# Fitting a nanobody to a Leptospira nucleotidyltransferase

A lone phenylalanine stood out among the aliphatic and polar side chains of a largely helical site on the target, a nucleotidyltransferase from Leptospira. The binder facing it was a nanobody. Every structure and every verdict on binding here came from computation, not experiment.

Target sequence: MDLDLENLKEQIVALVHPRKIILFGSRANGTANDQSDYDILILMQNGTNKRAIAQFLYQNIENVDKPYDFIVATEETIEKYSNFPHLVYFHALKDGIELYAS

Starting nanobody: EVQLLESGGGEVQPGGSLRLSCAASGFTFSSTIMSWYRQAPGKQREWVSTINKGGQTPYAESVKGRFTISRDNAKNTLYLQMSSLRAEDTAVYYCAKYTTIRTGGRLRYAHYWGQGTLVTVKP

In silico complex, binder last:
């Protein structure tokens, strides 16, 4: 795990204490270059205000030089959408790398 | 030296209210991200809420709508106003300071912890 990814994971856990953190997209499937974003799925418990969590994280994460994108999901989101191959949740769960589980 | 001193815990009936305080010293409180955590007997420590210097306040779902985190920067004090208390809220409540630690030239992210204050909600 590179330094920026370690810093992202540590900060996300300390700030909002999620259920899981999954790296997906090009950095997870081996197609990334140096300019590729970190695509991060953050699993929170049901009832979480997903937009508020994402906004809080974007405003408070520091010391990460590479670009990153968050998708915040709940267990309900995953239950509803993980079996649709055209949606991001399918690919994140199938091909993603789990960075953290509580 | 960083110090976090929680107070305001006690015994309360279901549906009741308590206000917890955390007196902070030894760091620049007004610029520091602060949190409340709690630990029930036999369970892992659980995140309750966080507040940053801009006043953003995410909450754990189990307490959302019932608990309010706030800060008074003039008094270097963090608060947790608890209402509609339930038996499952029984726990030791910890004030936590978000901290960066330099180890081997790397920044690490962790918490400095208070000693806790006990909240007991009667069945």
């Amino acid at each position: 795990m590179d330094l920026d990814l370690e810093n992202l994971k540590e900060q996300i856990v300390a700030l909002v204490h999620p259920r899981k953190i999954i790296l997906f997209g090009s950095r997870a499937n081996g197609t990334a270059n140096d300019q590729s974003d970190y695509d991060i799925l953050i699993l929170m418990q049901n009832g979480t205000n997903k937009r508020a969590i994402a906004q809080f994280l974007y405003q408070n994460i520091e010391n990460v030089d590479k670009p990153y994108d968050f998708i915040v999901a709940t267990e309900e989101t995953i239950e509803k959408y993980s079996n649709f191959p055209h949606l991001v949740y399918f690919h994140a769960l199938k091909d993603g790398i789990e960075l953290y589980a509580s | 030296e960083v110090q976090l001193l929680e107070s305001g815990g006690g015994e309360v009936q279901p549906g009741g209210s308590l206000r917890l305080s955390c007196a902070a010293s030894g760091f620049t409180f007004s610029s520091t991200i602060m949190s409340w955590y709690r630990q029930a007997p036999g369970k892992q420590r659980e995140w309750v809420s966080t507040i940053n210097k801009g006043g953003q306040t995410p909450y754990a779902e189990s307490v959302k709508g019932r608990f309010t985190i706030s800060r008074d920067n003039a008094k270097n004090t963090l608060y947790l106003q608890m209402s509609s208390l339930r038996a499952e809220d029984t726990a030791v409540y910890y004030c936590a300071k978000y901290t960066t630690i330099r180890t081997g030239g790397r920044l690490r992210y962790a918490h400095y912890w208070g000693q806790g204050t006990l909240v007991t909600v009667k069945p």

Numbering runs sequentially along each chain, not by an antibody scheme. All mutations were in the nanobody, and each mutant was compared with the incumbent, the best design up to that point.

## R106N

R106, in CDR3, rested against target L3. Changing it to asparagine brought a large predicted loss, and no reliable complex emerged. The shorter, neutral side chain may have lacked the reach or charge for this acidic helix.

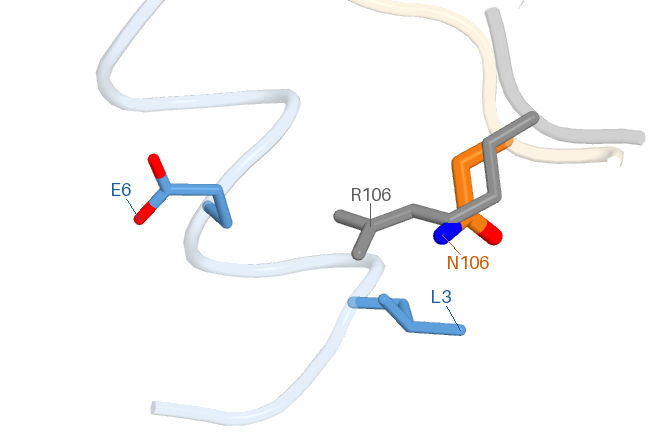
R106N near target L3 and E6, with the old side chain gray, the new one orange and target residues blue. The close-ups each come from a single predicted structure, whose polar contacts are dashed; the text counts only contacts that most of the models share.

## Y109W

Tryptophan replaced CDR3's Y109, which lay against target N7, E10 and Q11 and hydrogen-bonded to N63 and, through its backbone, E10. Predicted binding was reduced. The pose became uncertain, perhaps because the larger ring fitted poorly.

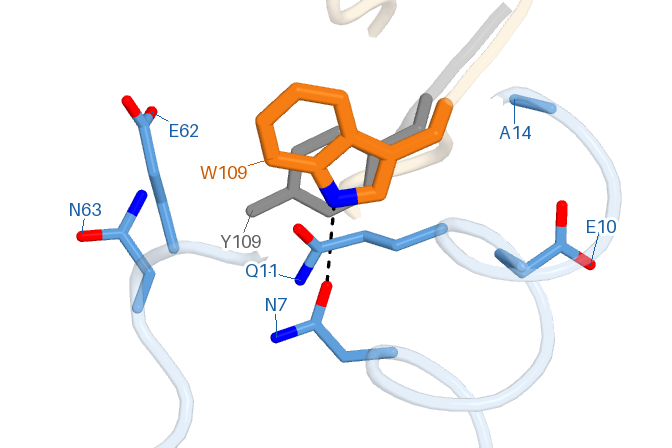
Y109W among target N7, E10, Q11, A14, E62 and N63.

## L107I

CDR3's L107, which only grazed target N7, E10 and N63, became isoleucine. Predicted binding was essentially unchanged, and the starting design stayed. The isomer made the same glancing contacts, while nanobody K64 gained a hydrogen bond to the backbone of target G47.

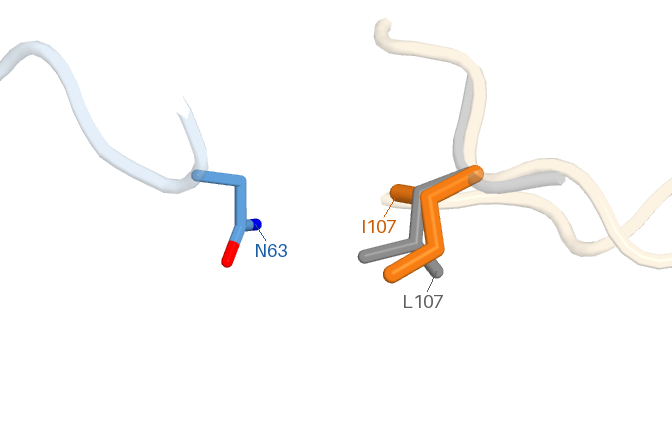
L107I beside target N63.

## P58F

P58, in CDR2, sat against target F56. Phenylalanine here was predicted to impair binding severely. No dependable pose was found, suggesting too little room for another aromatic ring.

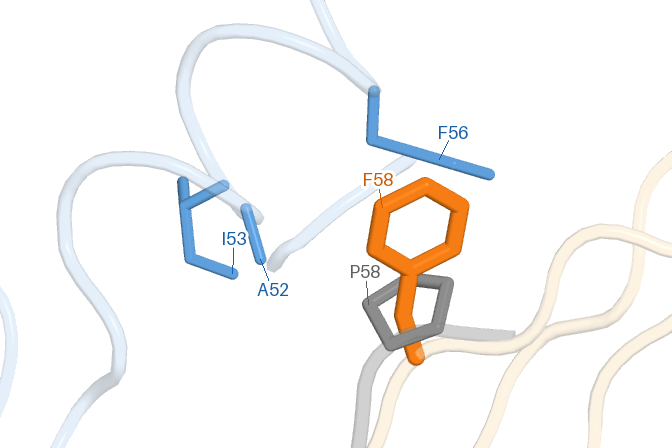
P58F, overlaid on the earlier pose, with target A52, I53 and F56.

## T50V, P58V, Y98G and R108N

CDR2's T50 hydrogen-bonded to the backbone of target L15 and, like P58, touched target F56. In CDR3, Y98 covered target A14 and L15, and R108 formed a salt bridge with target E10. Replacing all four was computed to be highly unfavorable. The complex could not be modelled confidently, and no single mutation could be blamed.

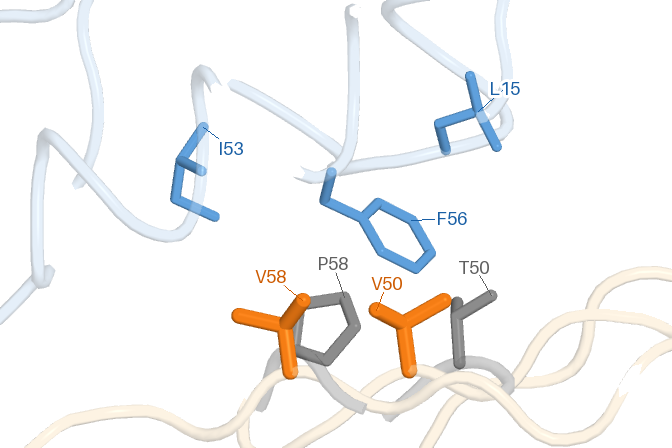
P58V and T50V with target L15, I53 and F56.

## N52W, Q56T, P58E and Y109T

CDR2's N52, Q56 and P58 surrounded target F56, the first two also hydrogen-bonding to target N60, while Y109 lay along the target's first helix. Together, the mutations were predicted to weaken binding greatly. No credible pose remained, possibly because both loops were disturbed at once.

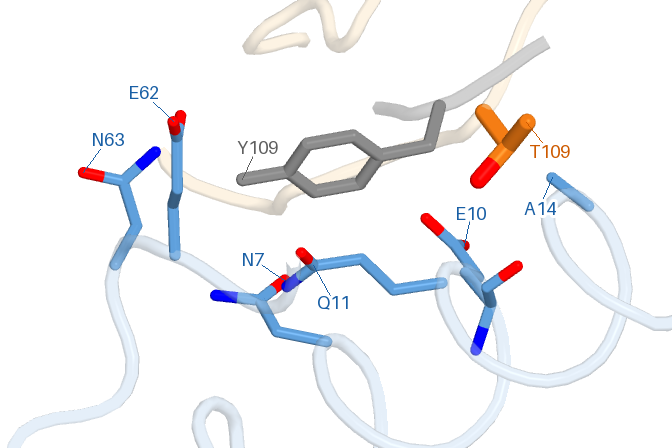
Y109T, overlaid on the earlier pose, with target N7, E10, Q11, A14, E62 and N63.

## N52D

N52 touched target F56 and N60 and hydrogen-bonded to the latter. Aspartate produced a large predicted gain, and this mutant became the incumbent. D52 added a negative charge in nearly the same shape, but its contacts were unchanged and did not explain the gain.

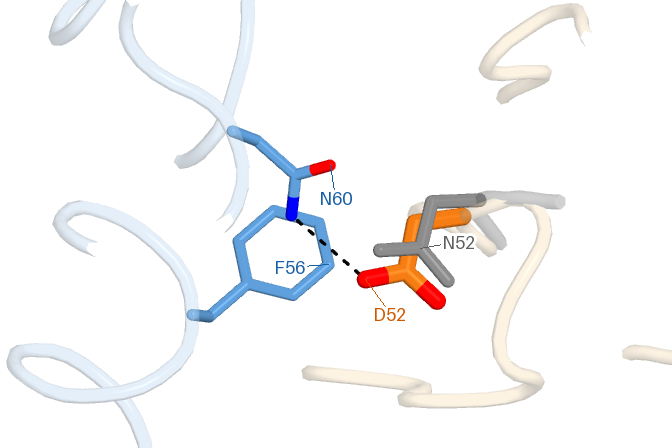
N52D beside target F56 and N60.

## S31K, G55S, Y98F and L107R

S31 in CDR1 and G55 in CDR2 had no lasting target contact; Y98 met target A14 and L15, and L107 now leaned on target N63. Predicted binding fell sharply with these mutations. Without a trustworthy pose, the cause remained unclear.

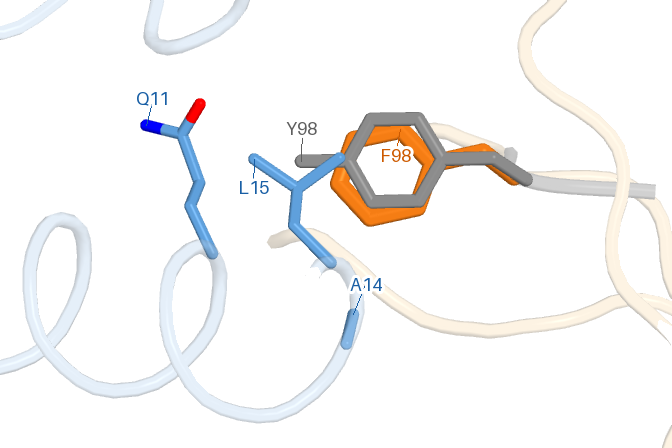
Y98F with target Q11, A14 and L15.

## T50M

Methionine replaced T50, which hydrogen-bonded to the target's L15 backbone and touched its F56. The predicted loss was large. M50 reached target V16 and F56, but the nanobody's framework W47 lost target V16 and H17. The longer side chain lacked a hydroxyl for the backbone bond and probably displaced its neighbors.

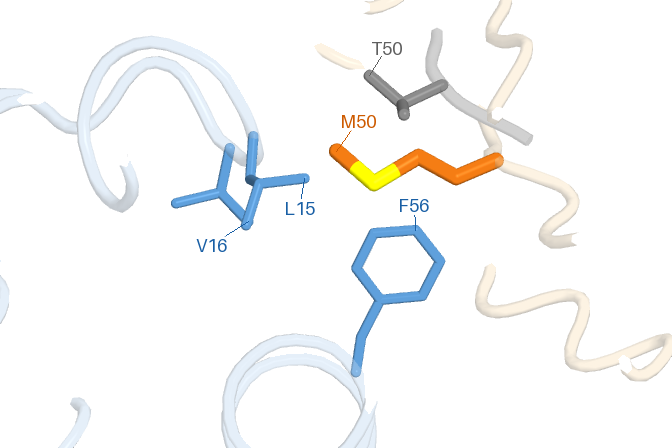
T50M with target L15, V16 and F56.

## Y109Q

Y109, spanning target N7, E10, Q11 and N63, became glutamine. This was computed to be strongly unfavorable. Q109 retained only target Q11, and nanobody R106 lost a salt bridge it had by then formed with target E10. The ring apparently helped position the surrounding loop.

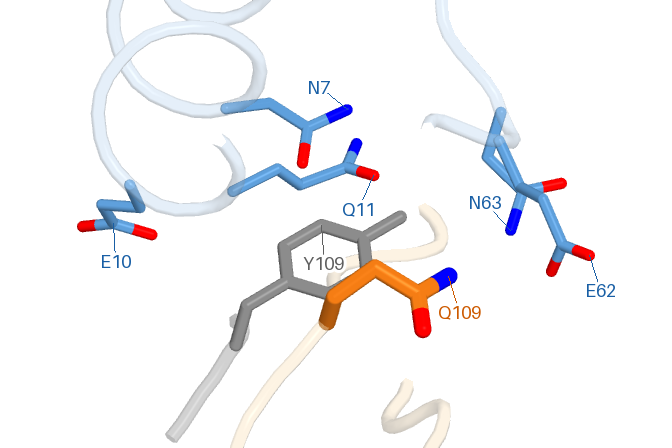
Y109Q with target N7, E10, Q11, E62 and N63.

## P58V

P58, against target F56, was changed to valine on its own. The mutation was predicted to improve binding and joined N52D in the incumbent. V58 touched target I53 as well as F56; nanobody Y37 also gained contact with target H17, and Y98 a hydrogen bond to target Q11. A compact, branched side chain seemed to fill space too tight for phenylalanine.

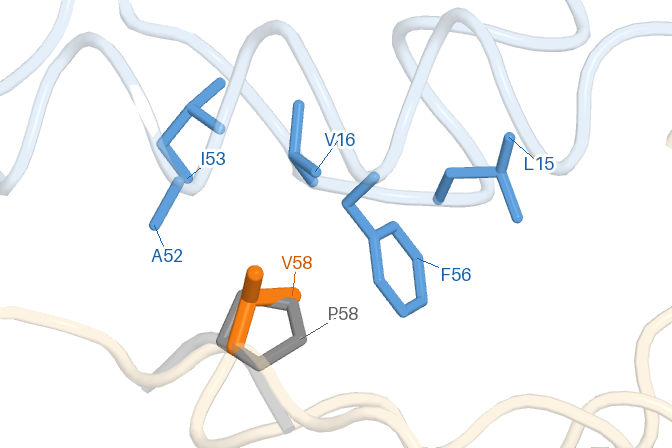
P58V with target L15, V16, A52, I53 and F56.

## Y98F

Y98 now hydrogen-bonded to target Q11 while covering A14 and L15. Removing its hydroxyl left predicted binding about the same, and the incumbent stood. F98 lay against all these residues, suggesting that the ring mattered more than the hydrogen bond.

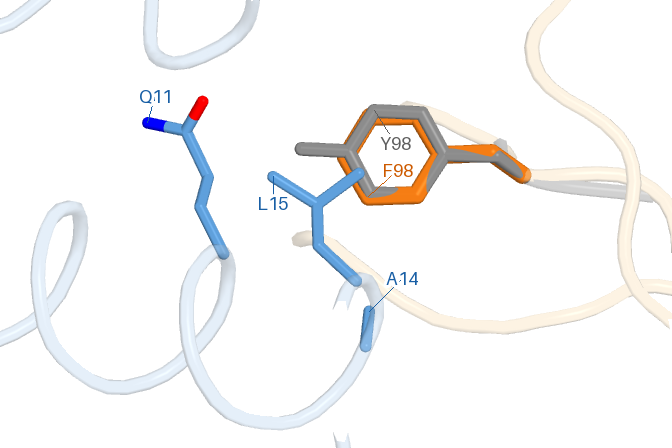
Y98F beside target Q11, A14 and L15.

## H111I

CDR3's H111 touched target A14 and hydrogen-bonded to its backbone. Isoleucine was predicted to weaken binding greatly. I111 merely brushed the alanine, and its lack of a hydrogen-bonding side chain was the likely cause.

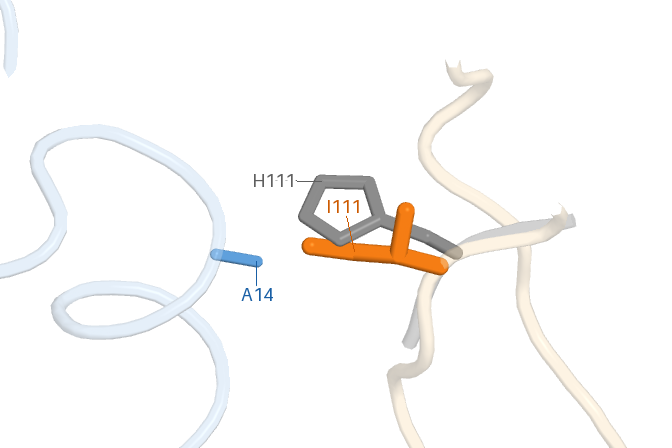
H111I beside target A14.

## Y98F, T100S, A110Y and H111N

Of these CDR3 residues, Y98 and H111 both met target A14, whereas T100 and A110 had no consistent contact. The combination was computed to be favorable, and all four mutations were carried forward.

N111 preserved the backbone bond to target A14 that isoleucine had lost, and F98 kept its packing. S100 stayed clear, Y110 skimmed target A14, and nanobody Y109 gained packing and a hydrogen bond with target E62. The loop may have settled more favorably, but no single mutation could be credited.

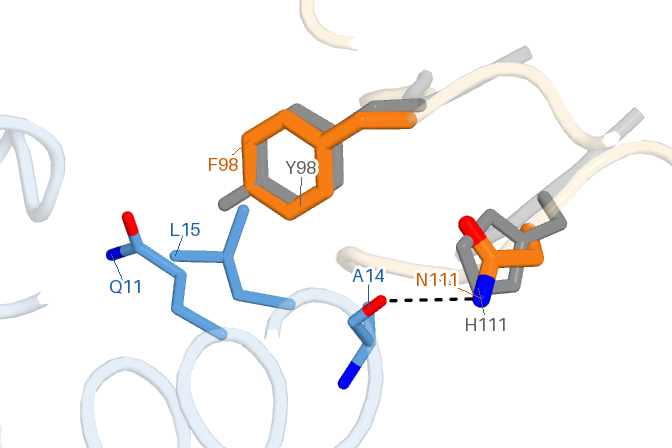
Y98F and H111N with target Q11, A14 and L15.

## I51W, Q56H, F98L and Y109M

In CDR2, I51 grazed target F56 and Q56 rested on it. F98 covered target Q11, A14 and L15, and Y109 linked the target's first helix to its E62 and N63. Mutating all four caused a large predicted loss.

Although H56 hydrogen-bonded to target Q59, W51 made no steady contact, L98 kept only target A14, and M109 lost target N7, E62 and N63. Nanobody T50 also lost its backbone bond. Removal of the CDR3 rings plausibly outweighed the new contacts.

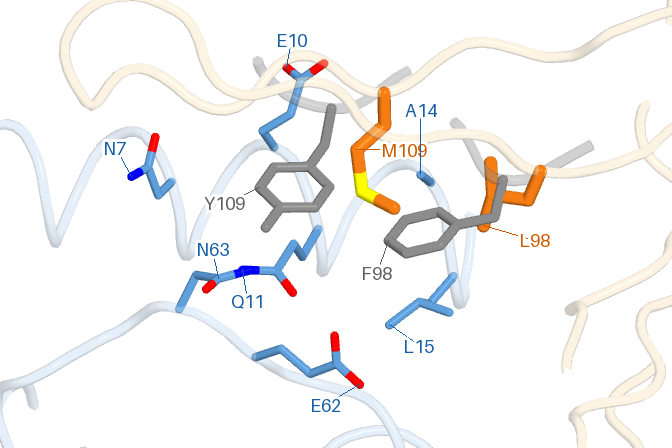
Y109M and F98L with target N7, E10, Q11, A14, L15, E62 and N63.

## Q56V

Valine replaced Q56, which rested on target F56. Predicted binding hardly moved, so the incumbent was retained. V56 scarcely reached the ring, implying that this contact contributed little.

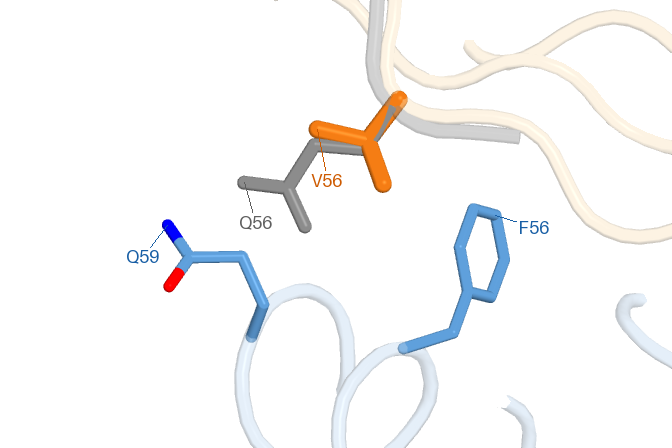
Q56V near target F56 and Q59.

## D52N, G54D, I101T and L107P

D52 engaged target F56 and N60, L107 touched target N63, and G54 and I101 had no stable contact. The set left predicted binding about level and was not adopted. N52 and P107 kept their predecessors' contacts, while D54 and T101 stayed off the target. Reversing N52D thus carried no net cost here, perhaps because D54 supplied a nearby negative charge or new hydrogen bonds elsewhere compensated.

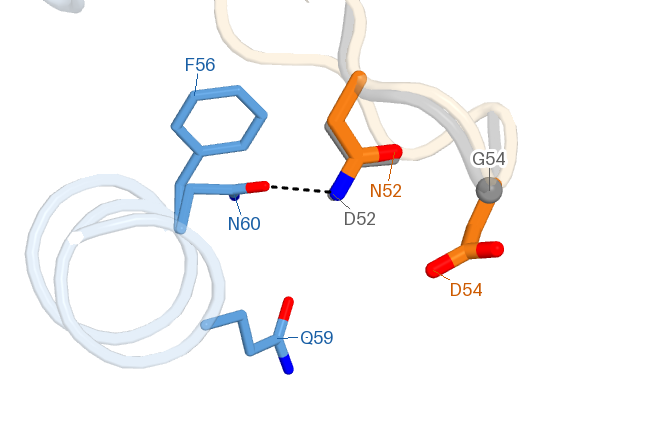
D52N and G54D with target F56, Q59 and N60.

## I33T, F98Y, L107I and Y109R

CDR1's I33 bridged target L15 and N60, F98 and Y109 lay along the target's first helix, and L107 met target N63. These mutations were predicted to impair binding heavily.

Y98 and I107 maintained contact, but T33 barely reached its partners. R109 formed a salt bridge with target E62 yet lost N7, E10 and N63. Lost packing at nanobody positions 33 and 109 was a likely cause, though neither change was isolated.

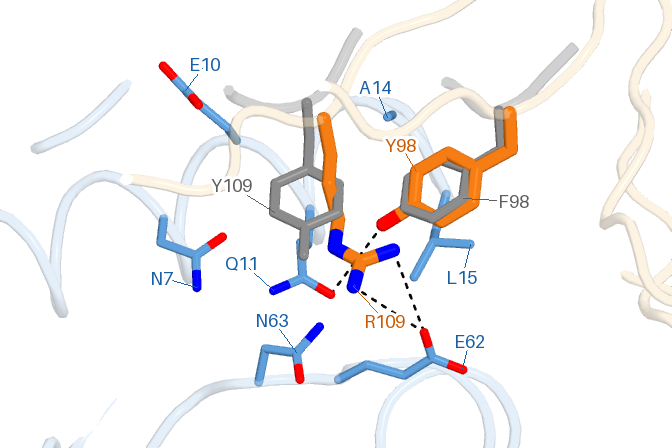
Y109R and F98Y with target N7, E10, Q11, A14, L15, E62 and N63.

## T50W, D52Y, V58Y and Y109S

T50, D52 and V58 clustered around target F56, and Y109 spanned the target's first helix and its E62–N63 loop. Predicted binding was drastically reduced in this mutant. No convincing pose emerged; the aromatics probably crowded CDR2, while serine offered little of tyrosine's surface.

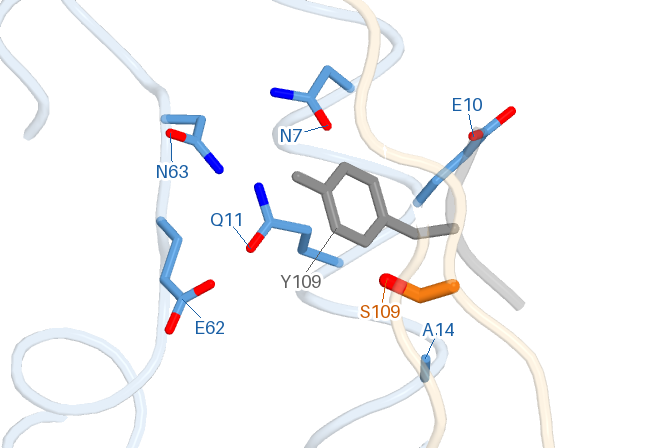
Y109S with target N7, E10, Q11, A14, E62 and N63.

## The final design

The best design carried N52D, P58V, Y98F, T100S, A110Y and H111N. It had a confidently modelled interface and a large predicted gain over the start.

Final nanobody: EVQLLESGGGEVQPGGSLRLSCAASGFTFSSTIMSWYRQAPGKQREWVSTIDKGGQTVYAESVKGRFTISRDNAKNTLYLQMSSLRAEDTAVYYCAKFTSIRTGGRLRYYNYWGQGTLVTVKP

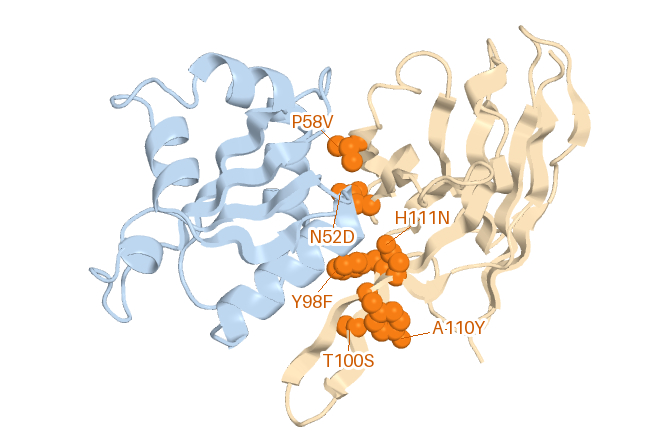
The final complex, with the target pale blue, the nanobody pale orange and side chains that differ from the start as orange spheres.

## What the target wanted from a binder

Around target F56, the predictions favored compact CDR2 side chains: threonine at 50 to bond with the target's L15 backbone, aspartate at 52 facing target N60, and valine at 58 reaching target I53. Asparagine at 52 served equally in one combination.

Along the target's first helix, they favored tyrosine at nanobody position 109, phenylalanine or tyrosine at 98, and a hydrogen-bond donor such as asparagine or histidine at 111. Arginines at 106 and 108 complemented the acidic patch of target E6 and E10, while nanobody I33, Y37 and W47 covered target L15 through H17.

Nanobody positions 56 and 107 tolerated some variation. The changes to avoid, on these predictions, were bulky side chains at 50 or 58, a short neutral residue at 106, a nonpolar one at 111, and replacement of Y109.